The binder covers a largely helical, hydrophobic surface of a TolC family protein from Pseudomonas aeruginosa, where leucine, valine and aromatic side chains lie alongside serine and arginine.

Target: TSRCSKASNAPTRSATPWPALFEGFERTYQVRNALARREASEAELADTEQQVSLEVWSNYQSLSVETRSLARTRELVEQSRQSLEVVQGRYRSGVGSMIELLNALTAYASAEDQHIRALGNWQTSRLRLAASLGRLGFWSLR

Starting nanobody (VHH): EVQLVESGGGLVQAGGSLRLSCVASGIDVSDEILAWYRQPPGNERDWVATIVLDLIVYADSVKGRFTVSRDNAKNTLYLQMNSLEPEDTATYYCWDFQSQIWGQGTLVTVSS

Here is the predicted structure of the unmutated complex.
């Protein structure tokens, strides 16, 4: 996607006696400054586009990581729930200990906490990616 | 290697609806950051929407009227355009962020 034109050609100089030569230096200097400002602006736009693209890449990778973490912690909750059910059954039947039950309850609570944190991280990653995608689209409009 | 082919463009009356398709090859649409852009006649290309995973971001000008979706089995990206206005007249392109490949475009003309 192209948003800017390239800089134009430099103007022609004239060779003249010393007072006119001094004026020629000023005009040449003004043209060089204008060209430098244009090149700096073009470089800033290119740098900004690269920064936004890097943000999108970074945020995409982060979201991928957090999506896997969300799935993993969901599995951990399910596994801990099933284990708790077994231990609860053993305790009710008089073959399990209170220590076993408390440990299973603690493991289930920890798994739930991990999943809630993973959900929050996942939602934050989605918002961050959405923001960077909006910026990428905005820059392509120029 | 990577190819994106748009289709479904045509002439439609204002207020009408149209669905565009973008069939991909050489990539898996479920793994890509894909976008719709449009280029009105004589103007620069405008961003329309981007999709990645289950996240979709729309430009303000189309929010509420356009919907992006994809069919992973057909490896196809869709753009459902409703409540079309003459200002939506443009050549619509799909684009893949990872490969930087553009489709060839499909023309949508909305008459008043």
């Amino acid at each position: 996607t192209s948003r800017c034109s390239k800089a134009s050609n430099a103007p022609t100089r004239s060779a003249t006696p010393w007072p006119a030569l001094f004026e020629g230096f000023e005009r040449t200097y003004q043209v060089r400054n204008a060209l430098a400002r244009r090149e700096a602006s073009e470089a800033e736009l290119a740098d900004t586009e690269q920064q936004v693209s890097l943000e999108v890449w970074s945020n995409y990778q982060s979201l991928s990581v957090e999506t896997r973490s969300l799935a993993r912690t969901r599995e951990l909750v399910e596994q801990s729930r099933q284990s708790l059910e077994v231990v609860q059954g053993r305790y009710r039947s008089g073959v399990g200990s209170m220590i076993e039950l408390l440990n299973a309850l603690t493991a289930y609570a920890s798994a739930e906490d991990q999943h809630i944190r993973a959900l929050g991280n996942w939602q934050t990653s989605r918002l961050r990616l959405a923001a960077s995608l909006g910026r990428l689209g905005f820059w392509s409009l120029r | 290697e990577v190819q994106l082919v748009e289709s479904g463009g045509g002439l439609v009356q204002a207020g009408g609806s149209l669905r565009l398709s973008c069939v991909a090859s050489g990539i898996d649409v479920s793994d890509e950051i894909l976008a719709w852009y449009r280029q009105p006649p004589g103007n620069e290309r405008d961003w329309v929407a981007t999709i990645v995973l289950d996240l979709i971001v729309y430009a303000d000008s189309v929010k509420g009227r356009f919907t992006v979706s994809r069919d992973n089995a057909k490896n196809t990206l869709y753009l459902q355009m409703n409540s079309l206005e003459p200002e939506d007249t443009a050549t619509y392109y799909c684009w893949d962020f990872q490969s930087q490949i553009w489709g060839q475009g499909t023309l949508v003309t909305v008459s008043s």

All structures and binding outcomes here are computer predictions, not measurements. Residues are numbered sequentially along each chain rather than by an antibody scheme. Each trial edits the reference, the best design so far.

## Trial 1: L55V

Binder Leu55, in CDR2, touches target Arg126, Leu129 and Ala130. What does L55V do?

Result: Predicted binding is greatly reduced, and no reliable pose emerges. Valine is shorter and branches nearer the backbone, which may fit poorly in the loop as it stands.

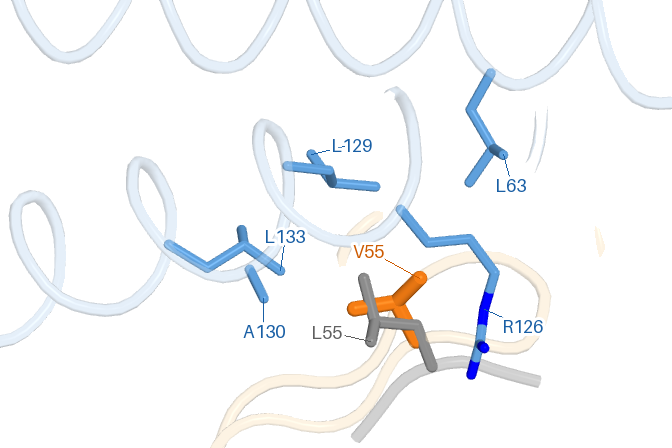
L55V near target Arg126, Leu129 and Ala130, with the old side chain gray, the new one orange and target residues blue. Throughout, dashed lines are the polar contacts of just the one model drawn; a bond that most other predictions lack is treated as absent in the text.

## Trial 2: Q98M

In CDR3, binder Gln98 rests against target Trp57. How does Q98M fare?

Result: Predicted binding is essentially unchanged, so Gln98 stays. Methionine also lies against Trp57, suggesting that this contact does not need glutamine's amide.

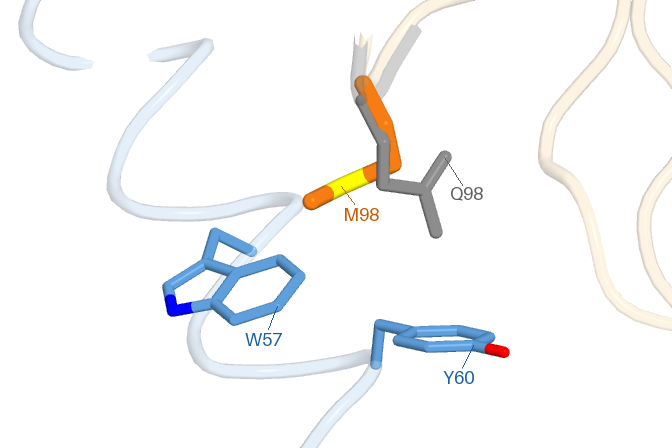
Q98M beside target Trp57 and Tyr60.

## Trial 3: Q98L

What if Q98L replaces the same glutamine, next to target Trp57, with a branched hydrocarbon?

Result: The edit leaves predicted binding about the same and is not kept. Leucine maintains the Trp57 contact, while binder Leu53 loses touch with target Leu63. Extra hydrophobicity here seems to bring no net gain.

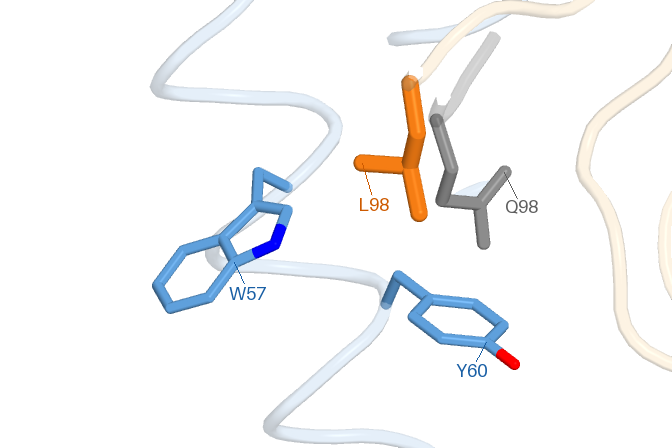
Q98L beside target Trp57 and Tyr60.

## Trial 4: F97V

Binder Phe97, in CDR3, sits against target Ser53, Val56 and Leu136. What follows from F97V?

Result: There is a large reduction in predicted binding, and the variant cannot be placed confidently. Valine probably cannot span the patch that the ring covers.

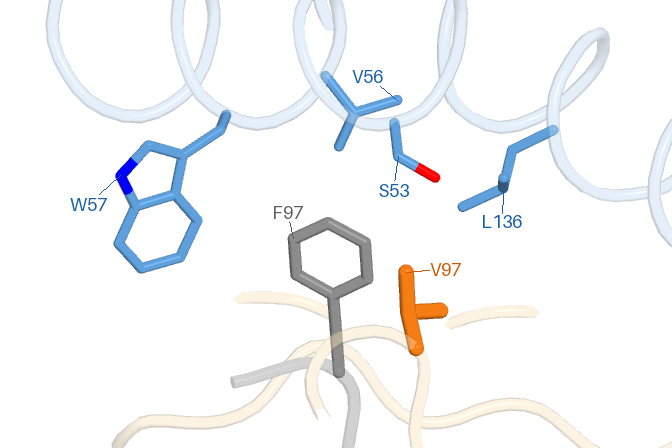
F97V among target Ser53, Val56, Trp57 and Leu136.

## Trial 5: D54E

Binder Asp54, in CDR2, forms a salt bridge with target Arg126. What is the effect of D54E?

Result: Predicted binding is reduced, with no dependable pose. Glutamate keeps the charge, so its extra methylene may put the carboxylate in a less suitable place.

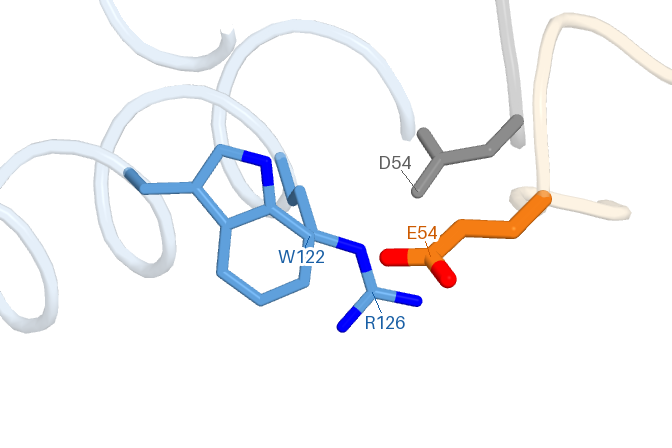
D54E near target Trp122 and Arg126.

## Trial 6: V57Y

Target Ala130 and Leu133 meet binder Val57 of CDR2. How does V57Y compare with the reference?

Result: Predicted binding is sharply reduced, and the binder's placement is uncertain. Tyrosine may be too bulky to sit so close to the target helix.

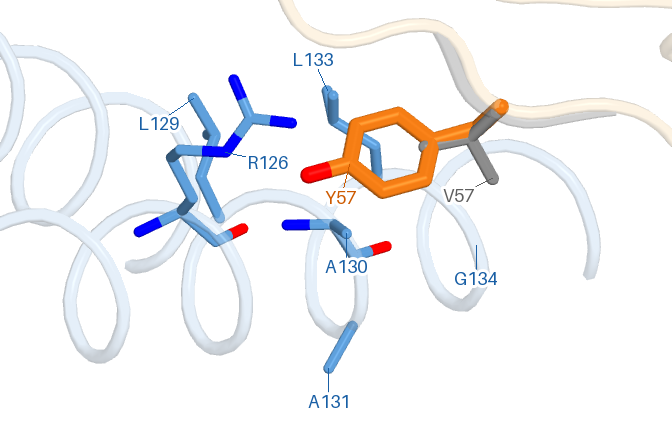
V57Y laid onto the reference pose, near target Ala130, Leu133 and Gly134.

## Trial 7: V52A

Binder Val52, in CDR2, contacts target Tyr60 and Leu129. What happens with V52A?

Result: Predicted binding is improved, and this variant becomes the reference. Ala52 keeps the Tyr60 contact and gives up Leu129, while binder Leu53 now also reaches Tyr60. The smaller side chain may let the loop settle better against that ring.

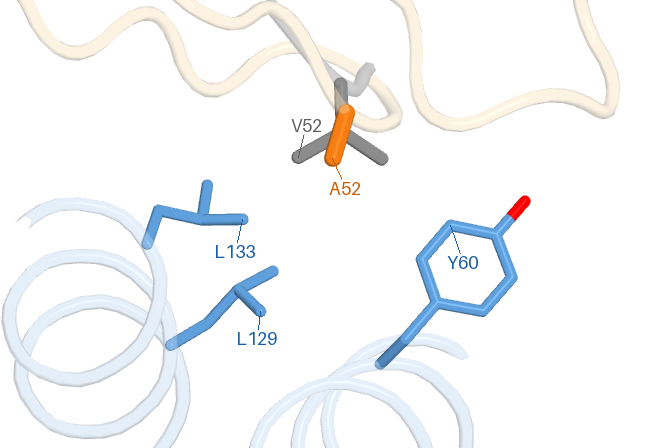
V52A among target Tyr60, Leu129 and Leu133.

## Trial 8: I33W

Binder Ile33, in CDR1, leans on target Tyr60. With Ala52 carried forward, what does I33W do?

Result: The edit greatly reduces predicted binding and yields no trustworthy pose. The large indole probably crowds the space beside Tyr60.

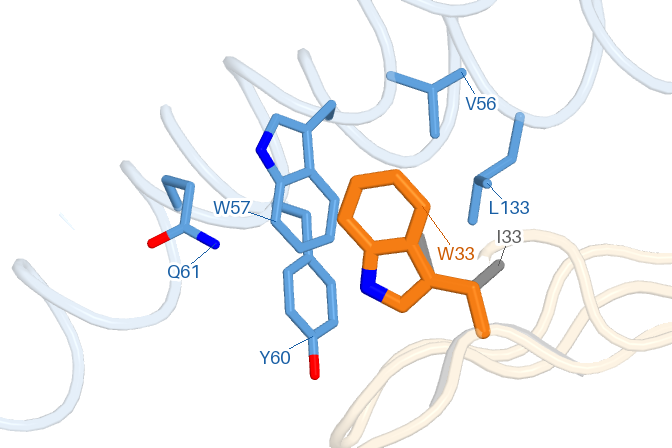
I33W laid onto the reference pose, near target Val56, Trp57 and Tyr60.

## Trial 9: F97I

In the reference, binder Phe97 touches target Trp57 as well as Ser53, Val56 and Leu136. How does F97I fare?

Result: Predicted binding is much reduced, with no clear docking arrangement. Isoleucine is larger than valine but still lacks a flat aromatic face, so hydrophobicity alone appears insufficient.

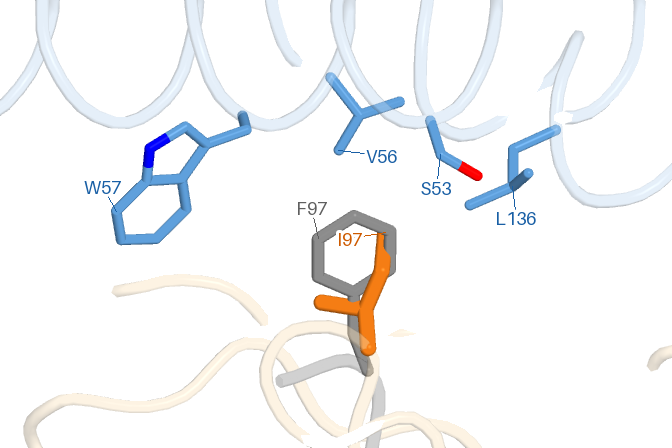
F97I among target Ser53, Val56, Trp57 and Leu136.

## Trial 10: T50L

Binder Thr50, in CDR2, lies against target Leu133. What comes of T50L?

Result: Predicted binding is strongly reduced, and the complex cannot be modelled with confidence. Leucines often pack well together, but this position may lack room for a larger side chain.

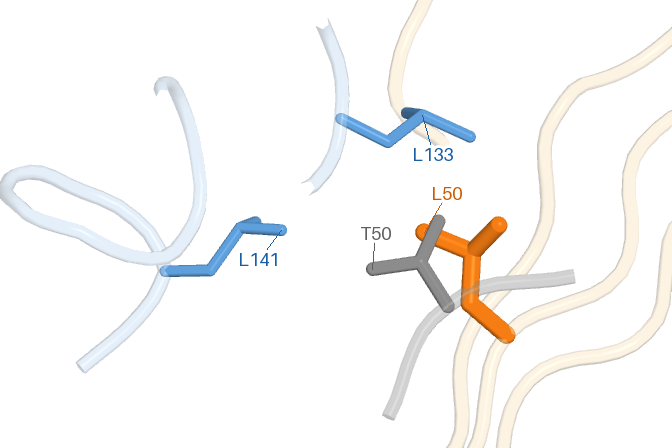
T50L near target Leu133 and Leu141.

## Trial 11: I33L

I33L moves the branch point of binder Ile33, which touches target Tyr60. What is the outcome?

Result: Predicted binding is reduced. Leu33 keeps the Tyr60 contact and adds target Leu133, and binder Leu53 gains target Ser64. These contacts do not explain the loss, though isoleucine's shape may suit the loop better.

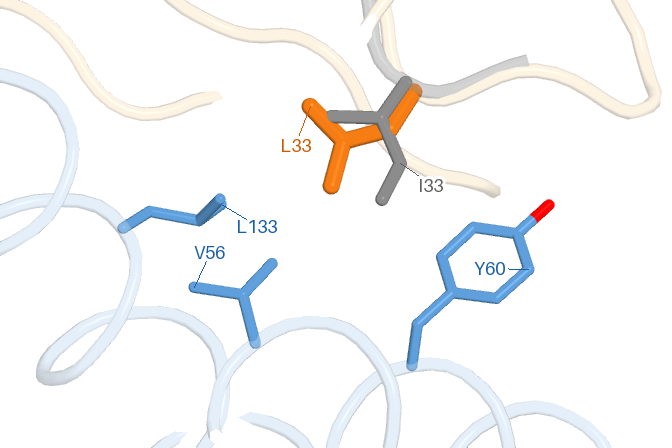
I33L among target Val56, Tyr60 and Leu133.

## Trial 12: D54R

Binder Asp54 pairs with target Arg126 through a salt bridge. What does D54R change?

Result: Reversing the charge reduces predicted binding. Arg54 makes no consistent contact with the target. Loss of the salt bridge is the likely cause, perhaps compounded by repulsion from Arg126.

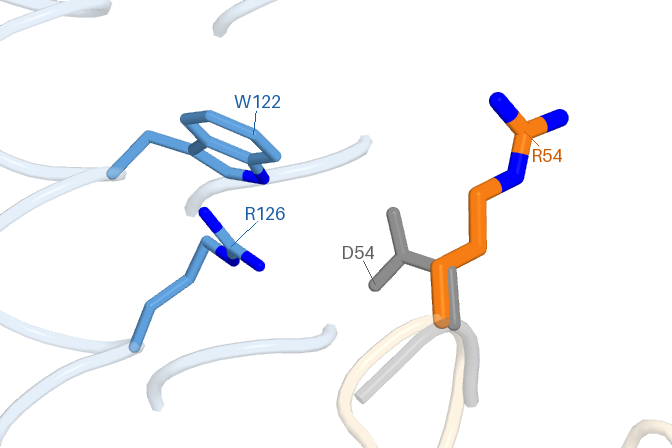
D54R near target Trp122 and Arg126.

## Trial 13: T50N

What happens when T50N puts an amide where binder Thr50 meets target Leu133?

Result: Predicted binding is effectively unchanged, and Thr50 stays. Asn50 touches Leu133 and hydrogen-bonds to its backbone, while binder Leu55 loses contact with target Ala130. The gain and loss may cancel, and a compact polar residue seems acceptable here.

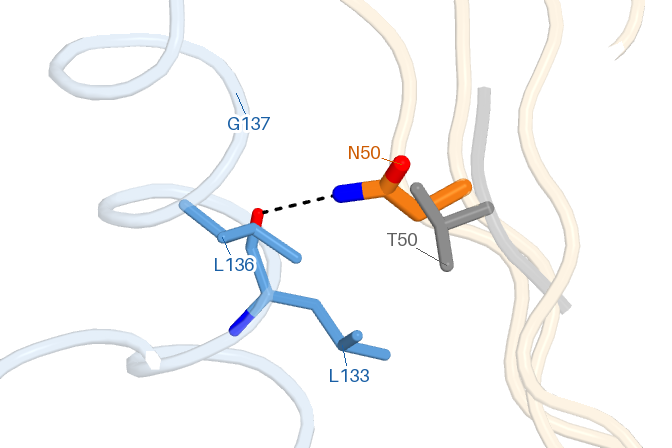
T50N near target Leu133, Leu136 and Gly137.

## Trial 14: L55V

In the reference, which carries Ala52, binder Leu55 touches target Leu129 and Ala130. What does L55V do?

Result: Predicted binding is improved, making this the new reference. Val55 keeps both contacts and adds target Arg126, and binder Asp54 now also nestles against that arginine. The same edit was strongly disfavored in trial 1, where the only difference was Val52. Alanine there may let CDR2 sit in a way that suits the shorter side chain.

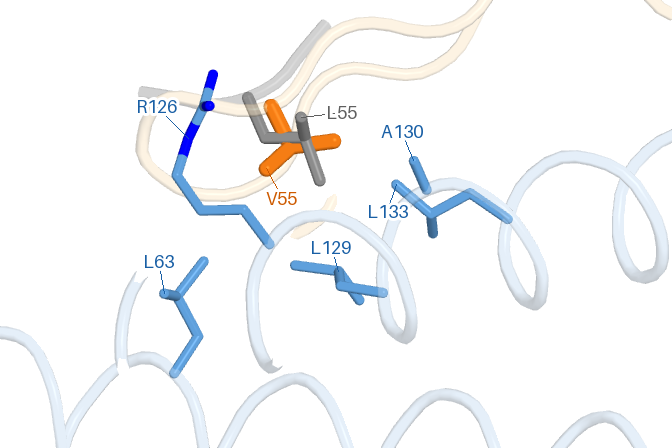
L55V near target Arg126, Leu129 and Ala130.

## Trial 15: F97Y

Binder Phe97 spans target Ser53, Val56, Trp57 and Leu136. How does F97Y, which adds a hydroxyl, compare?

Result: Predicted binding is reduced, so Phe97 remains. Tyr97 hydrogen-bonds to the side chain and backbone of target Ser53 and still touches Ser53 and Leu136, but loses Val56 and Trp57. The new bonds apparently do not repay the lost nonpolar packing.

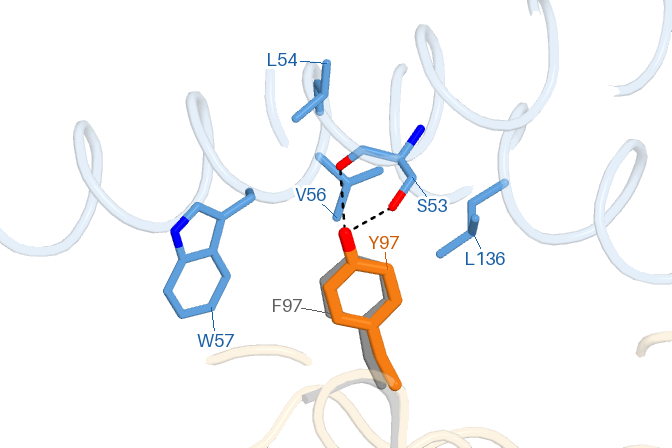
F97Y among target Ser53, Val56, Trp57 and Leu136.

## What this target wants

The best design carries V52A and L55V. Its predicted binding is greatly improved over the start, and its interface is modelled with moderate confidence.

Final nanobody: EVQLVESGGGLVQAGGSLRLSCVASGIDVSDEILAWYRQPPGNERDWVATIALDVIVYADSVKGRFTVSRDNAKNTLYLQMNSLEPEDTATYYCWDFQSQIWGQGTLVTVSS

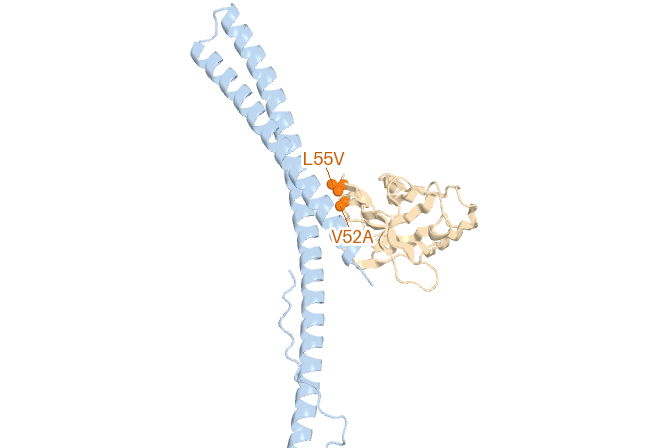
The final complex, with the target pale blue, the binder pale orange and the V52A and L55V side chains as orange spheres.

The predictions favor a compact CDR2 against the target helices. Binder Ala52 and Leu53 meet target Tyr60, while binder Val55 and Val57 together cover target Arg126, Leu129, Ala130 and Leu133. Valine at 55 is favored with Ala52 but not with Val52, so the two positions are best chosen together. Binder position 54 prefers aspartate for its salt bridge to target Arg126, and position 50 accepts a small polar residue, threonine or asparagine.

In CDR1, the predictions favor Ile33 against target Tyr60, which also hydrogen-bonds to the backbone of binder Asp31. In CDR3, they favor Phe97 across target Ser53, Val56, Trp57 and Leu136, while position 98 tolerates glutamine, methionine or leucine. Binder Trp47 and Trp95 touch target Gly137 and Leu136 respectively, but their importance is untested, as is that of binder Asp31 and Leu53.

On the binder, the predictions argue against extra bulk at 33, 50 or 57, leucine at 33, a longer or positive side chain at 54, and valine, isoleucine or tyrosine at 97. Fit appears to matter more on this surface than added contacts or hydrogen bonds.